# Substitutions in a minibinder against a Brevundimonas VapC toxin

The starting design was a 73-residue minibinder with two helices, modelled against a VapC family toxin from a type II toxin-antitoxin system of Brevundimonas sp.

Target sequence: MSDYLDASALVSVLLGEPTSRAVRAHLRLGSAEPIISSFGVGECSAAIAGLVVMGRKTESEAVALLTALDEWVATSATLGPIRDSDITEANRIVRRFDLKLRLPDAIHVATARRMNARLITLDRRMAAAANALGIACINPTEISV

Starting binder sequence: RRRELTPEEKEEILEELEEEDKLFQESDKELEKAYKELKKAPDGPEKDEALANYKVAFAANMIILFAFLRKPQ

Modelled complex:
């Protein structure tokens, strides 16, 4: 079974956040091939661009981080396409009010389900929704190493 | 794809992660120091030197972040 990473997991590593170690440990100790969707790549790019807009990174710094993202996707992950059916399923998921998901989160859940992949996320709300839907999910920060 | 890791290989990876974290923490402190010096520097040659030092510290920090993304062998 492959691992499907949402943007929160990869952003944690790219920015060297405290949660980075747990994600890096999961990726290196596991045998599963990491998948990131084209939507997830876009979310990582937007997070990096947001740091420039907020004045927390220079453009030069952001270009270096985007280069690291592109290199990782090219050498170390499988890029998975989003399909129209993922958006349709995500729409159904957001209409389940007990899950309290926004559409971007529901797209990840729907896409991971379609790929029969384990969802890897740092977002507790997304993980709870995945569990409620019977979708395999891990938050690396909640696993003993 | 990648075969199952032996316990020895897993321990080596955990040691590498600890080393990476220490290097990143040290690099991050140096980057913060260089940034503070850049903000304090008066315009002119002092600011030019502080900017160069900041760029070196940032490049070092990025080298460690690239290591975070490397694929296991």
């Amino acid at each position: 079974m492959s691992d499907y990473l949402d943007a929160s997991a990869l952003v944690s590593v790219l920015l060297g956040e405290p949660t980075s170690r747990a994600v890096r440990a999961h990726l290196r100790l596991g045998s599963a091939e990491p998948i990131i969707s084209s939507f997830g790549v876009g979310e990582c790019s937007a997070a990096i661009a947001g740091l420039v807009v907020m004045g927390r990174k220079t453009e030069s710094e952001a270009v270096a981080l985007l280069t690291a993202l592109d290199e990782w996707v090219a050498t170390s992950a499988t890029l998975g396409p989003i399909r129209d059916s993922d958006i349709t399923e995500a729409n159904r998921i957001v209409r389940r009010f007990d899950l309290k998901l926004r559409l971007p989160d529901a797209i990840h859940v729907a896409t991971a389900r379609r790929m029969n992949a384990r969802l890897i996320t740092l977002d507790r709300r997304m993980a709870a929704a995945a569990n409620a839907l019977g979708i395999a999910c891990i938050n690396p920060t909640e696993i003993s190493v | 794809r990648r075969r199952e890791l032996t316990p020895e290989e897993k321990e080596e990876i955990l040691e590498e992660l600890e080393e990476e974290d220490k290097l990143f923490q040290e690099s991050d402190k140096e980057l913060e120091k260089a940034y503070k010096e850049l903000k304090k520097a008066p315009d002119g040659p002092e600011k030019d030197e502080a900017l160069a030092n900041y760029k070196v510290a940032f490049a070092a920090n990025m080298i460690i972040l690239f290591a975070f993304l490397r694929k296991p062998q």

The binder's first helix lay along the target helix running from Arg21 to Leu29. Its second helix crossed target Glu61, Ala64 and Ala68 and ended near Val13, Leu14 and Trp72. All structures and binding effects described here, however plausible, were computed and not measured. Each step modified the best design so far, called the parent sequence.

## 1. L69P

Binder Leu69, at the end of the second helix, rested against target Val13, Leu14, Ala68 and Trp72. Against the parent sequence, the L69P variant lost heavily on predicted affinity. No reliable pose emerged, probably because proline both shortened the reach into this hydrophobic patch and strained the helix.

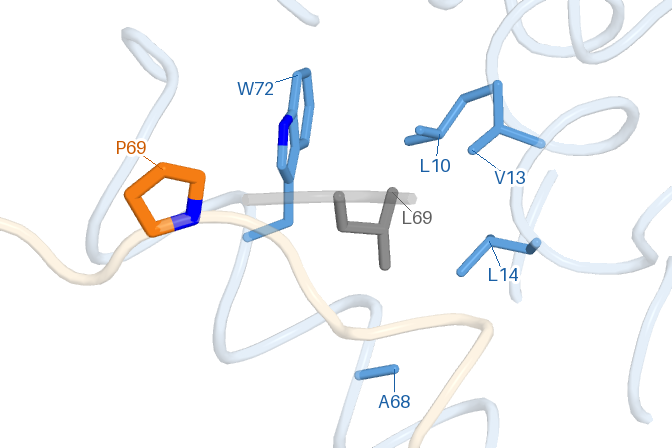
L69P overlaid on the earlier pose near target Val13, Leu14, Ala68 and Trp72, with the old side chain gray, the new one orange and target residues blue. The close-ups each come from a single predicted structure, whose polar contacts are dashed; only those that persist from model to model count as bonds in the text.

## 2. E20K

Binder Glu20, in the first helix, formed salt bridges with target Arg24 and Arg28. E20K was predicted to make the design bind much worse. The binder could not be placed with confidence, presumably because attraction to the arginines had become repulsion.

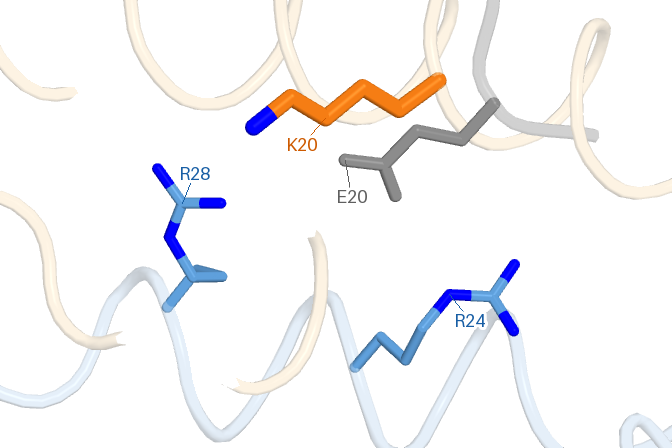
E20K beside target Arg24 and Arg28.

## 3. L17I and F68M

Binder Leu17 lay against target Arg24, Ala25 and Arg28, while Phe68 touched Arg24 and hydrogen-bonded through its backbone to Arg28. With L17I and F68M applied, binding was expected to strengthen, and the variant became the parent sequence.

Met68 preserved the contacts of phenylalanine. Ile17 kept those of leucine, reached target Arg21 and added a backbone hydrogen bond to Arg24. Its branched side chain may have fitted better among the aliphatic stems of the arginines, although the pairing left the credit unassigned.

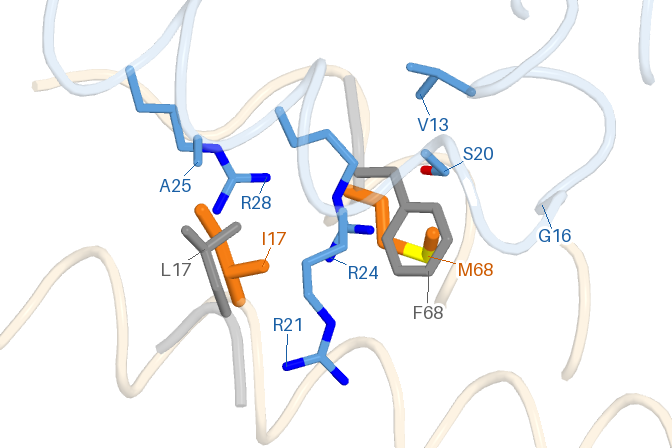
L17I and F68M around target Arg21, Arg24, Ala25 and Arg28.

## 4. K10A and D21Y

In the binder's first helix, Lys10 leaned on target Leu29 and Asp21 paired with target Arg24. As a result of K10A and D21Y, predicted affinity fell sharply. The model found no dependable arrangement. Lost packing, a lost negative charge or the bulk of tyrosine could each have contributed.

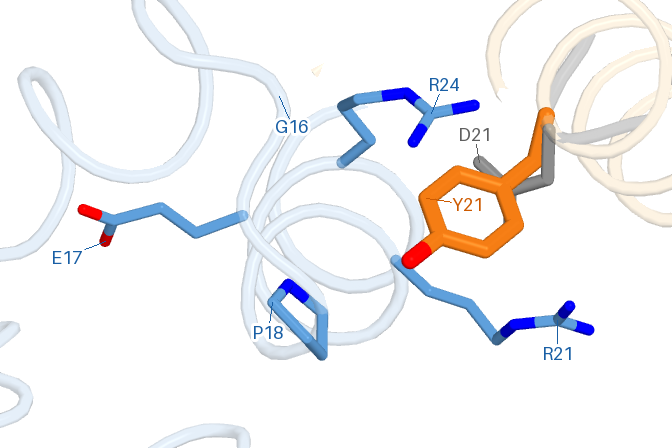
D21Y overlaid on the earlier pose near target Gly16, Arg21 and Arg24.

## 5. R2M and I17P

Binder Arg2, in the N-terminal loop, touched target Ser31, and Ile17 sat among target Arg21, Arg24, Ala25 and Arg28. The R2M/I17P variant fell far behind the parent sequence in computed affinity. Its pose was uncertain. Proline, which lacks the amide hydrogen a helix needs, was the likelier culprit, but it was not tested alone.

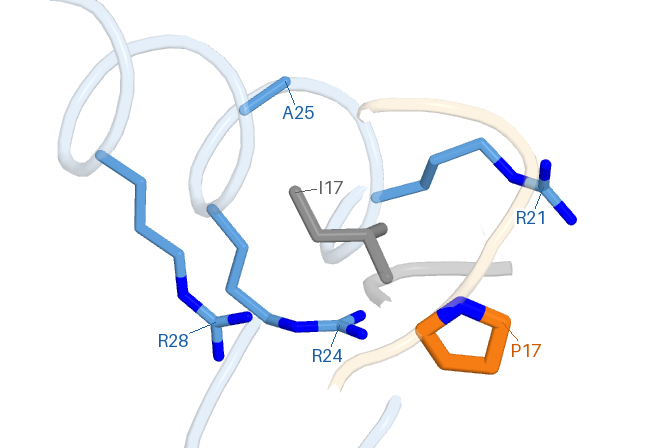
I17P overlaid on the earlier pose near target Arg21, Arg24, Ala25 and Arg28.

## 6. R2Q and M68F

Binder Arg2 still touched target Ser31, while Met68 met target Arg24 and Arg28. R2Q and M68F left the design binding about as well in the prediction, and neither was retained.

Gln2 made no lasting contact. The restored Phe68 kept methionine's contacts and also reached target Val13 and Gly16. Unless the substitutions cancelled out, position 68 accepted either hydrophobic residue, which hinted that Ile17 mattered more in step 3.

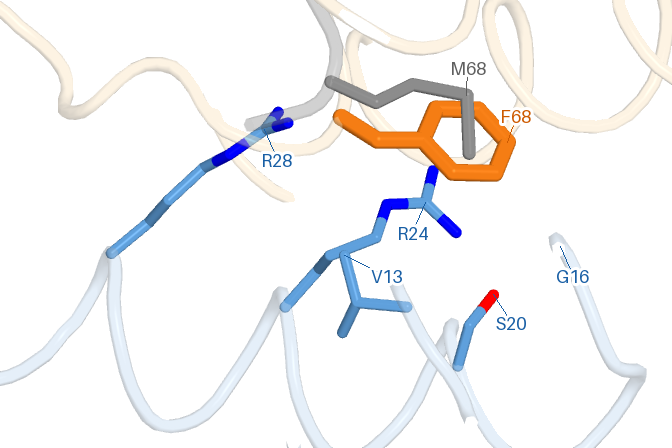
M68F near target Val13, Gly16, Arg24 and Arg28.

## 7. Q73Y

The binder's C-terminal Gln73 only grazed target Ala32. With Q73Y applied, binding was expected to persist essentially unchanged, so the parent sequence stood. A backbone hydrogen bond appeared between binder Ala67 and target Arg28, but tyrosine found no stable partner, consistent with a position outside the interface.

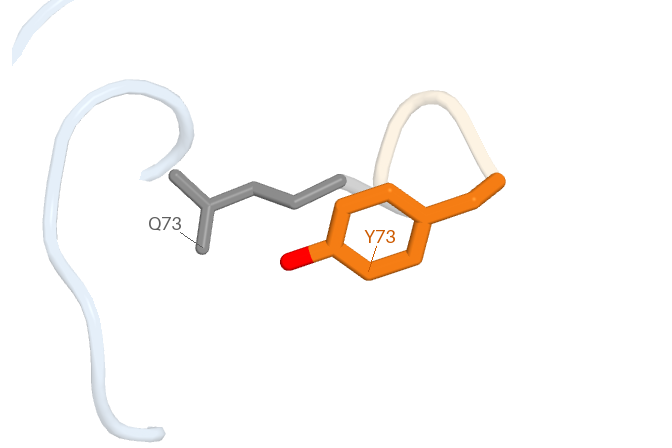
Q73Y, with the old binder overlaid on the new pose and no target residue near enough to draw.

## 8. L5N and I13L

Binder Leu5, in the N-terminal loop, and Ile13, in the first helix, both covered target Leu29, and Ile13 also met Arg28. Following L5N and I13L, modelled affinity dropped steeply.

Both new residues merely brushed Arg28 and Leu29, and binder Leu69 lost contact with target Ala68. A polar asparagine and a differently branched leucine probably loosened the hydrophobic cover over Leu29.

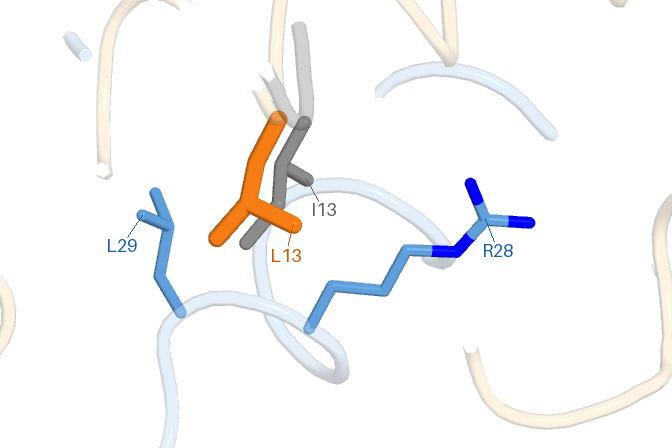
I13L beside target Arg28 and Leu29.

## 9. L65V

Binder Leu65, in the second helix, pressed against target Leu14. Against the parent sequence, the L65V variant won by a wide margin on predicted affinity and replaced it.

Valine only lightly touched target Leu14 and Leu65, but binder Phe66 gained contact with target Glu71, and the backbone of Ala67 bonded to target Arg28. The smaller side chain may have let the helix settle more favorably, since its own contacts did not explain the gain.

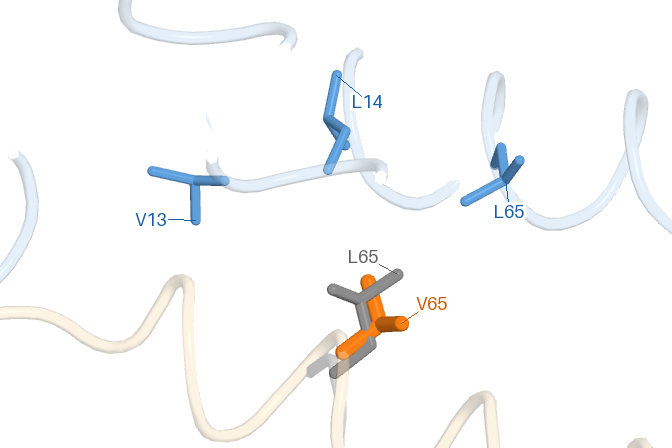
L65V near target Val13, Leu14 and Leu65.

## 10. I17V and L69F

Binder Ile17 lay among the target's arginines and Ala25, while Leu69 occupied the patch around target Trp72. I17V and L69F were predicted to make the design bind far worse.

Val17 lost target Ala25, whereas Phe69 kept leucine's contacts and added target Leu10. Binder Glu18 also gained a salt bridge to target Arg21. These changes did not readily explain so large a loss, though valine may have been too short or phenylalanine too bulky.

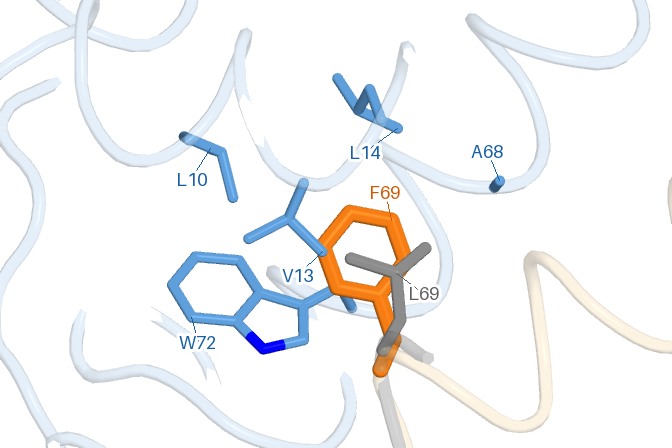
L69F among target Leu10, Val13, Leu14, Ala68 and Trp72.

## 11. E20K and D21I

Binder Glu20 paired with target Arg24 and Arg28, and Asp21 with Arg24. With E20K and D21I applied, binding was expected to weaken greatly. No credible pose remained, probably because the arginines had lost their acidic partners. E20K alone had been very damaging in step 2, so the effect of D21I was unresolved.

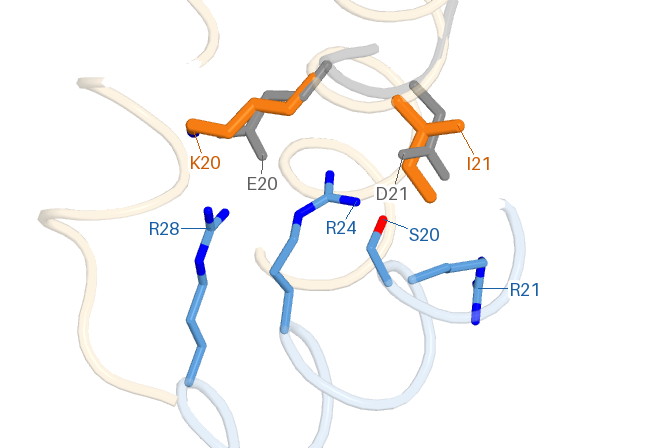
E20K and D21I overlaid on the earlier pose near target Arg21, Arg24 and Arg28.

## 12. R2M and V65E

Binder Arg2 skimmed target Ser31, and Val65 lightly touched target Leu14 and Leu65. As a result of R2M and V65E, computed affinity decreased severely. The complex had no trustworthy pose. Burying a carboxylate between leucines was a plausible cause, although R2M, also present in step 5, could not be excluded.

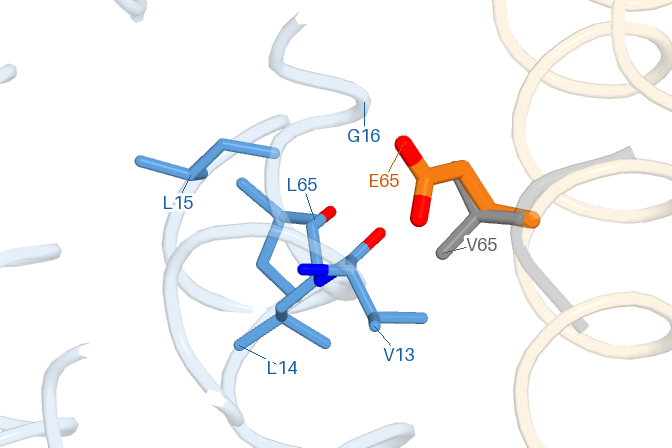
V65E near target Val13, Leu14 and Leu65.

## 13. E18A

Binder Glu18, in the first helix, had no persistent target contact. The E18A variant roughly tied with the parent sequence on predicted affinity and was set aside. Alanine likewise found no partner, suggesting that this charge contributed little.

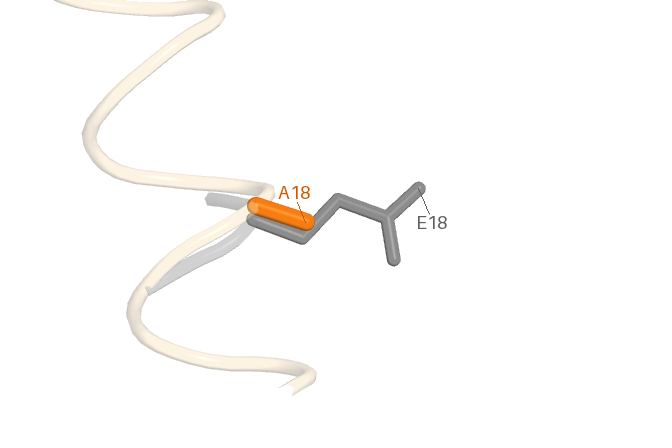
E18A, with no target residue near enough to draw.

## 14. L5G and A67S

Binder Leu5 rested on target Leu29, and the backbone of Ala67 bonded to target Arg28. L5G and A67S made the design bind worse in the model. Ser67 preserved the hydrogen bond, while Gly5 made no sustained contact. As in step 8, uncovering Leu29 was a likely cost, though serine might also have destabilized the second helix.

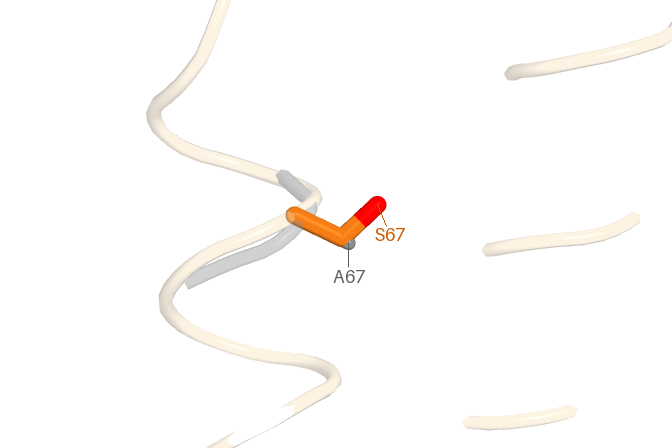
A67S, with no target residue close enough to appear.

## 15. F58I and F66K

In the binder's second helix, Phe58 lay on target Glu61 and Ala64, and Phe66 on target Ala68 and Glu71. With F58I and F66K applied, binding was expected to strengthen, and both were carried forward.

Ile58 met target Ser60 and Glu61, while Lys66 kept Ala68 and formed a salt bridge with Glu71. Binder Leu31 and Tyr54 gained packing against target Glu61, as did Val65 against Leu14, although Leu69 lost target Ala68 and Lys71 lost Ser76. Charge pairing and closer packing could both have helped.

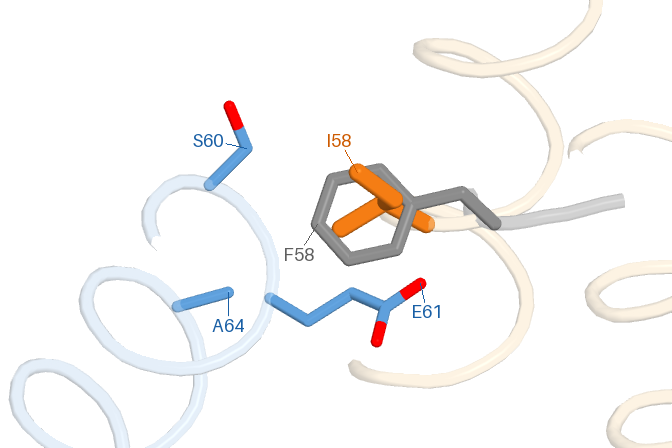
F58I beside target Ser60, Glu61 and Ala64.

## 16. M62Q and K71V

Binder Met62, in the second helix, contacted target Ala64 and Leu65, while Lys71, in the C-terminal loop, scarcely reached target Pro34. Following M62Q and K71V, predicted affinity increased, giving a new parent sequence.

Gln62 stayed against Ala64 and hydrogen-bonded to its backbone, and Val71 settled on target Leu27. Binder Val65 now packed against target Leu65, and Leu69 regained Ala68. Either the hydrogen bond or the added hydrophobic contact might have accounted for the gain.

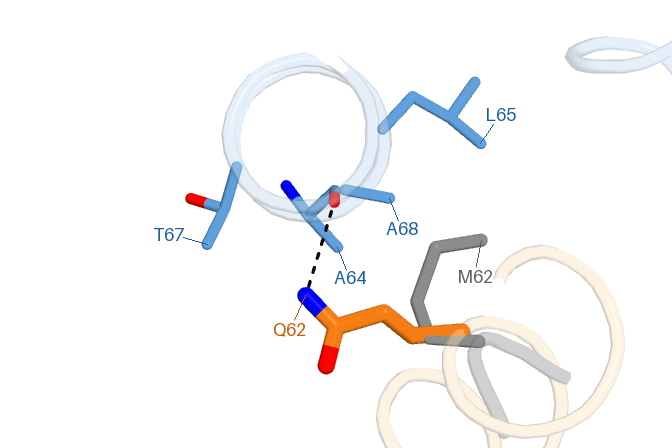
M62Q near target Ala64, Leu65, Thr67 and Ala68.

## 17. F24L

Binder Phe24, in the first helix, lay over target Leu15 and Gly16. Against the parent sequence, the F24L variant approximately tied on modelled affinity and was not adopted. Leucine retained only Gly16, suggesting that the ring's contact with Leu15 added little.

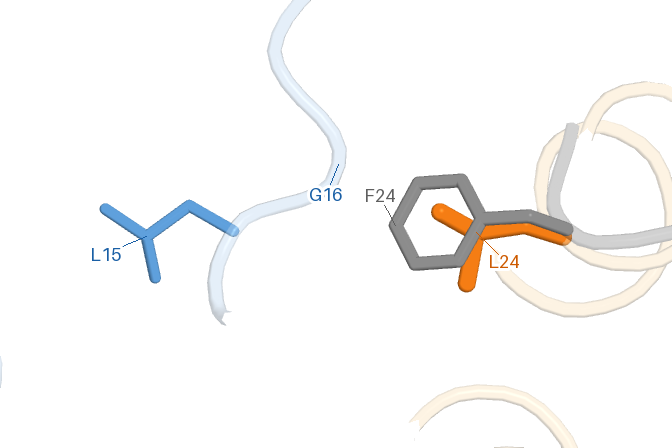
F24L beside target Leu15 and Gly16.

## The resulting design and the target's preferences

The best design came from step 16 and carried L17I, F58I, M62Q, L65V, F66K, F68M and K71V. It was predicted to bind far better than the starting design, with a confidently modelled interface.

Final binder sequence: RRRELTPEEKEEILEEIEEEDKLFQESDKELEKAYKELKKAPDGPEKDEALANYKVAIAANQIIVKAMLRVPQ

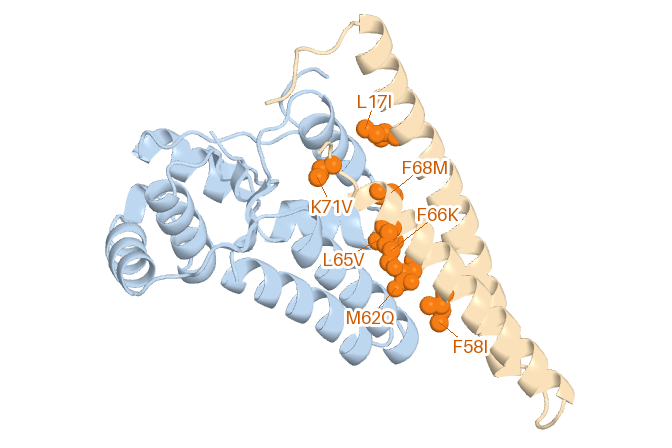
The final complex, with the target pale blue, the binder pale orange and side chains differing from the start as orange spheres.

Along the binder's first helix and the preceding loop, the predictions favored Glu20 facing target Arg24 and Arg28, isoleucine at 17, and hydrophobic cover of target Leu29 by Leu5 and Ile13. Keeping Asp21 opposite Arg24 also appeared prudent, though it was never replaced alone.

Along the second helix, they favored a small hydrophobic residue at 65, leucine at 69 against the patch around target Trp72, and methionine or phenylalanine at 68. Paired substitutions supported Ile58 near target Glu61, Gln62 at the Ala64 backbone, Lys66 opposite Glu71 and Val71 on Leu27. Binder positions 18, 24 and 73 tolerated the replacements tried.

The predictions argued most directly against lysine at 20 and proline at 69. With less certainty, they also disfavored proline or valine at 17, phenylalanine at 69, a negative charge at 65 and the loss of a hydrophobic side chain at 5.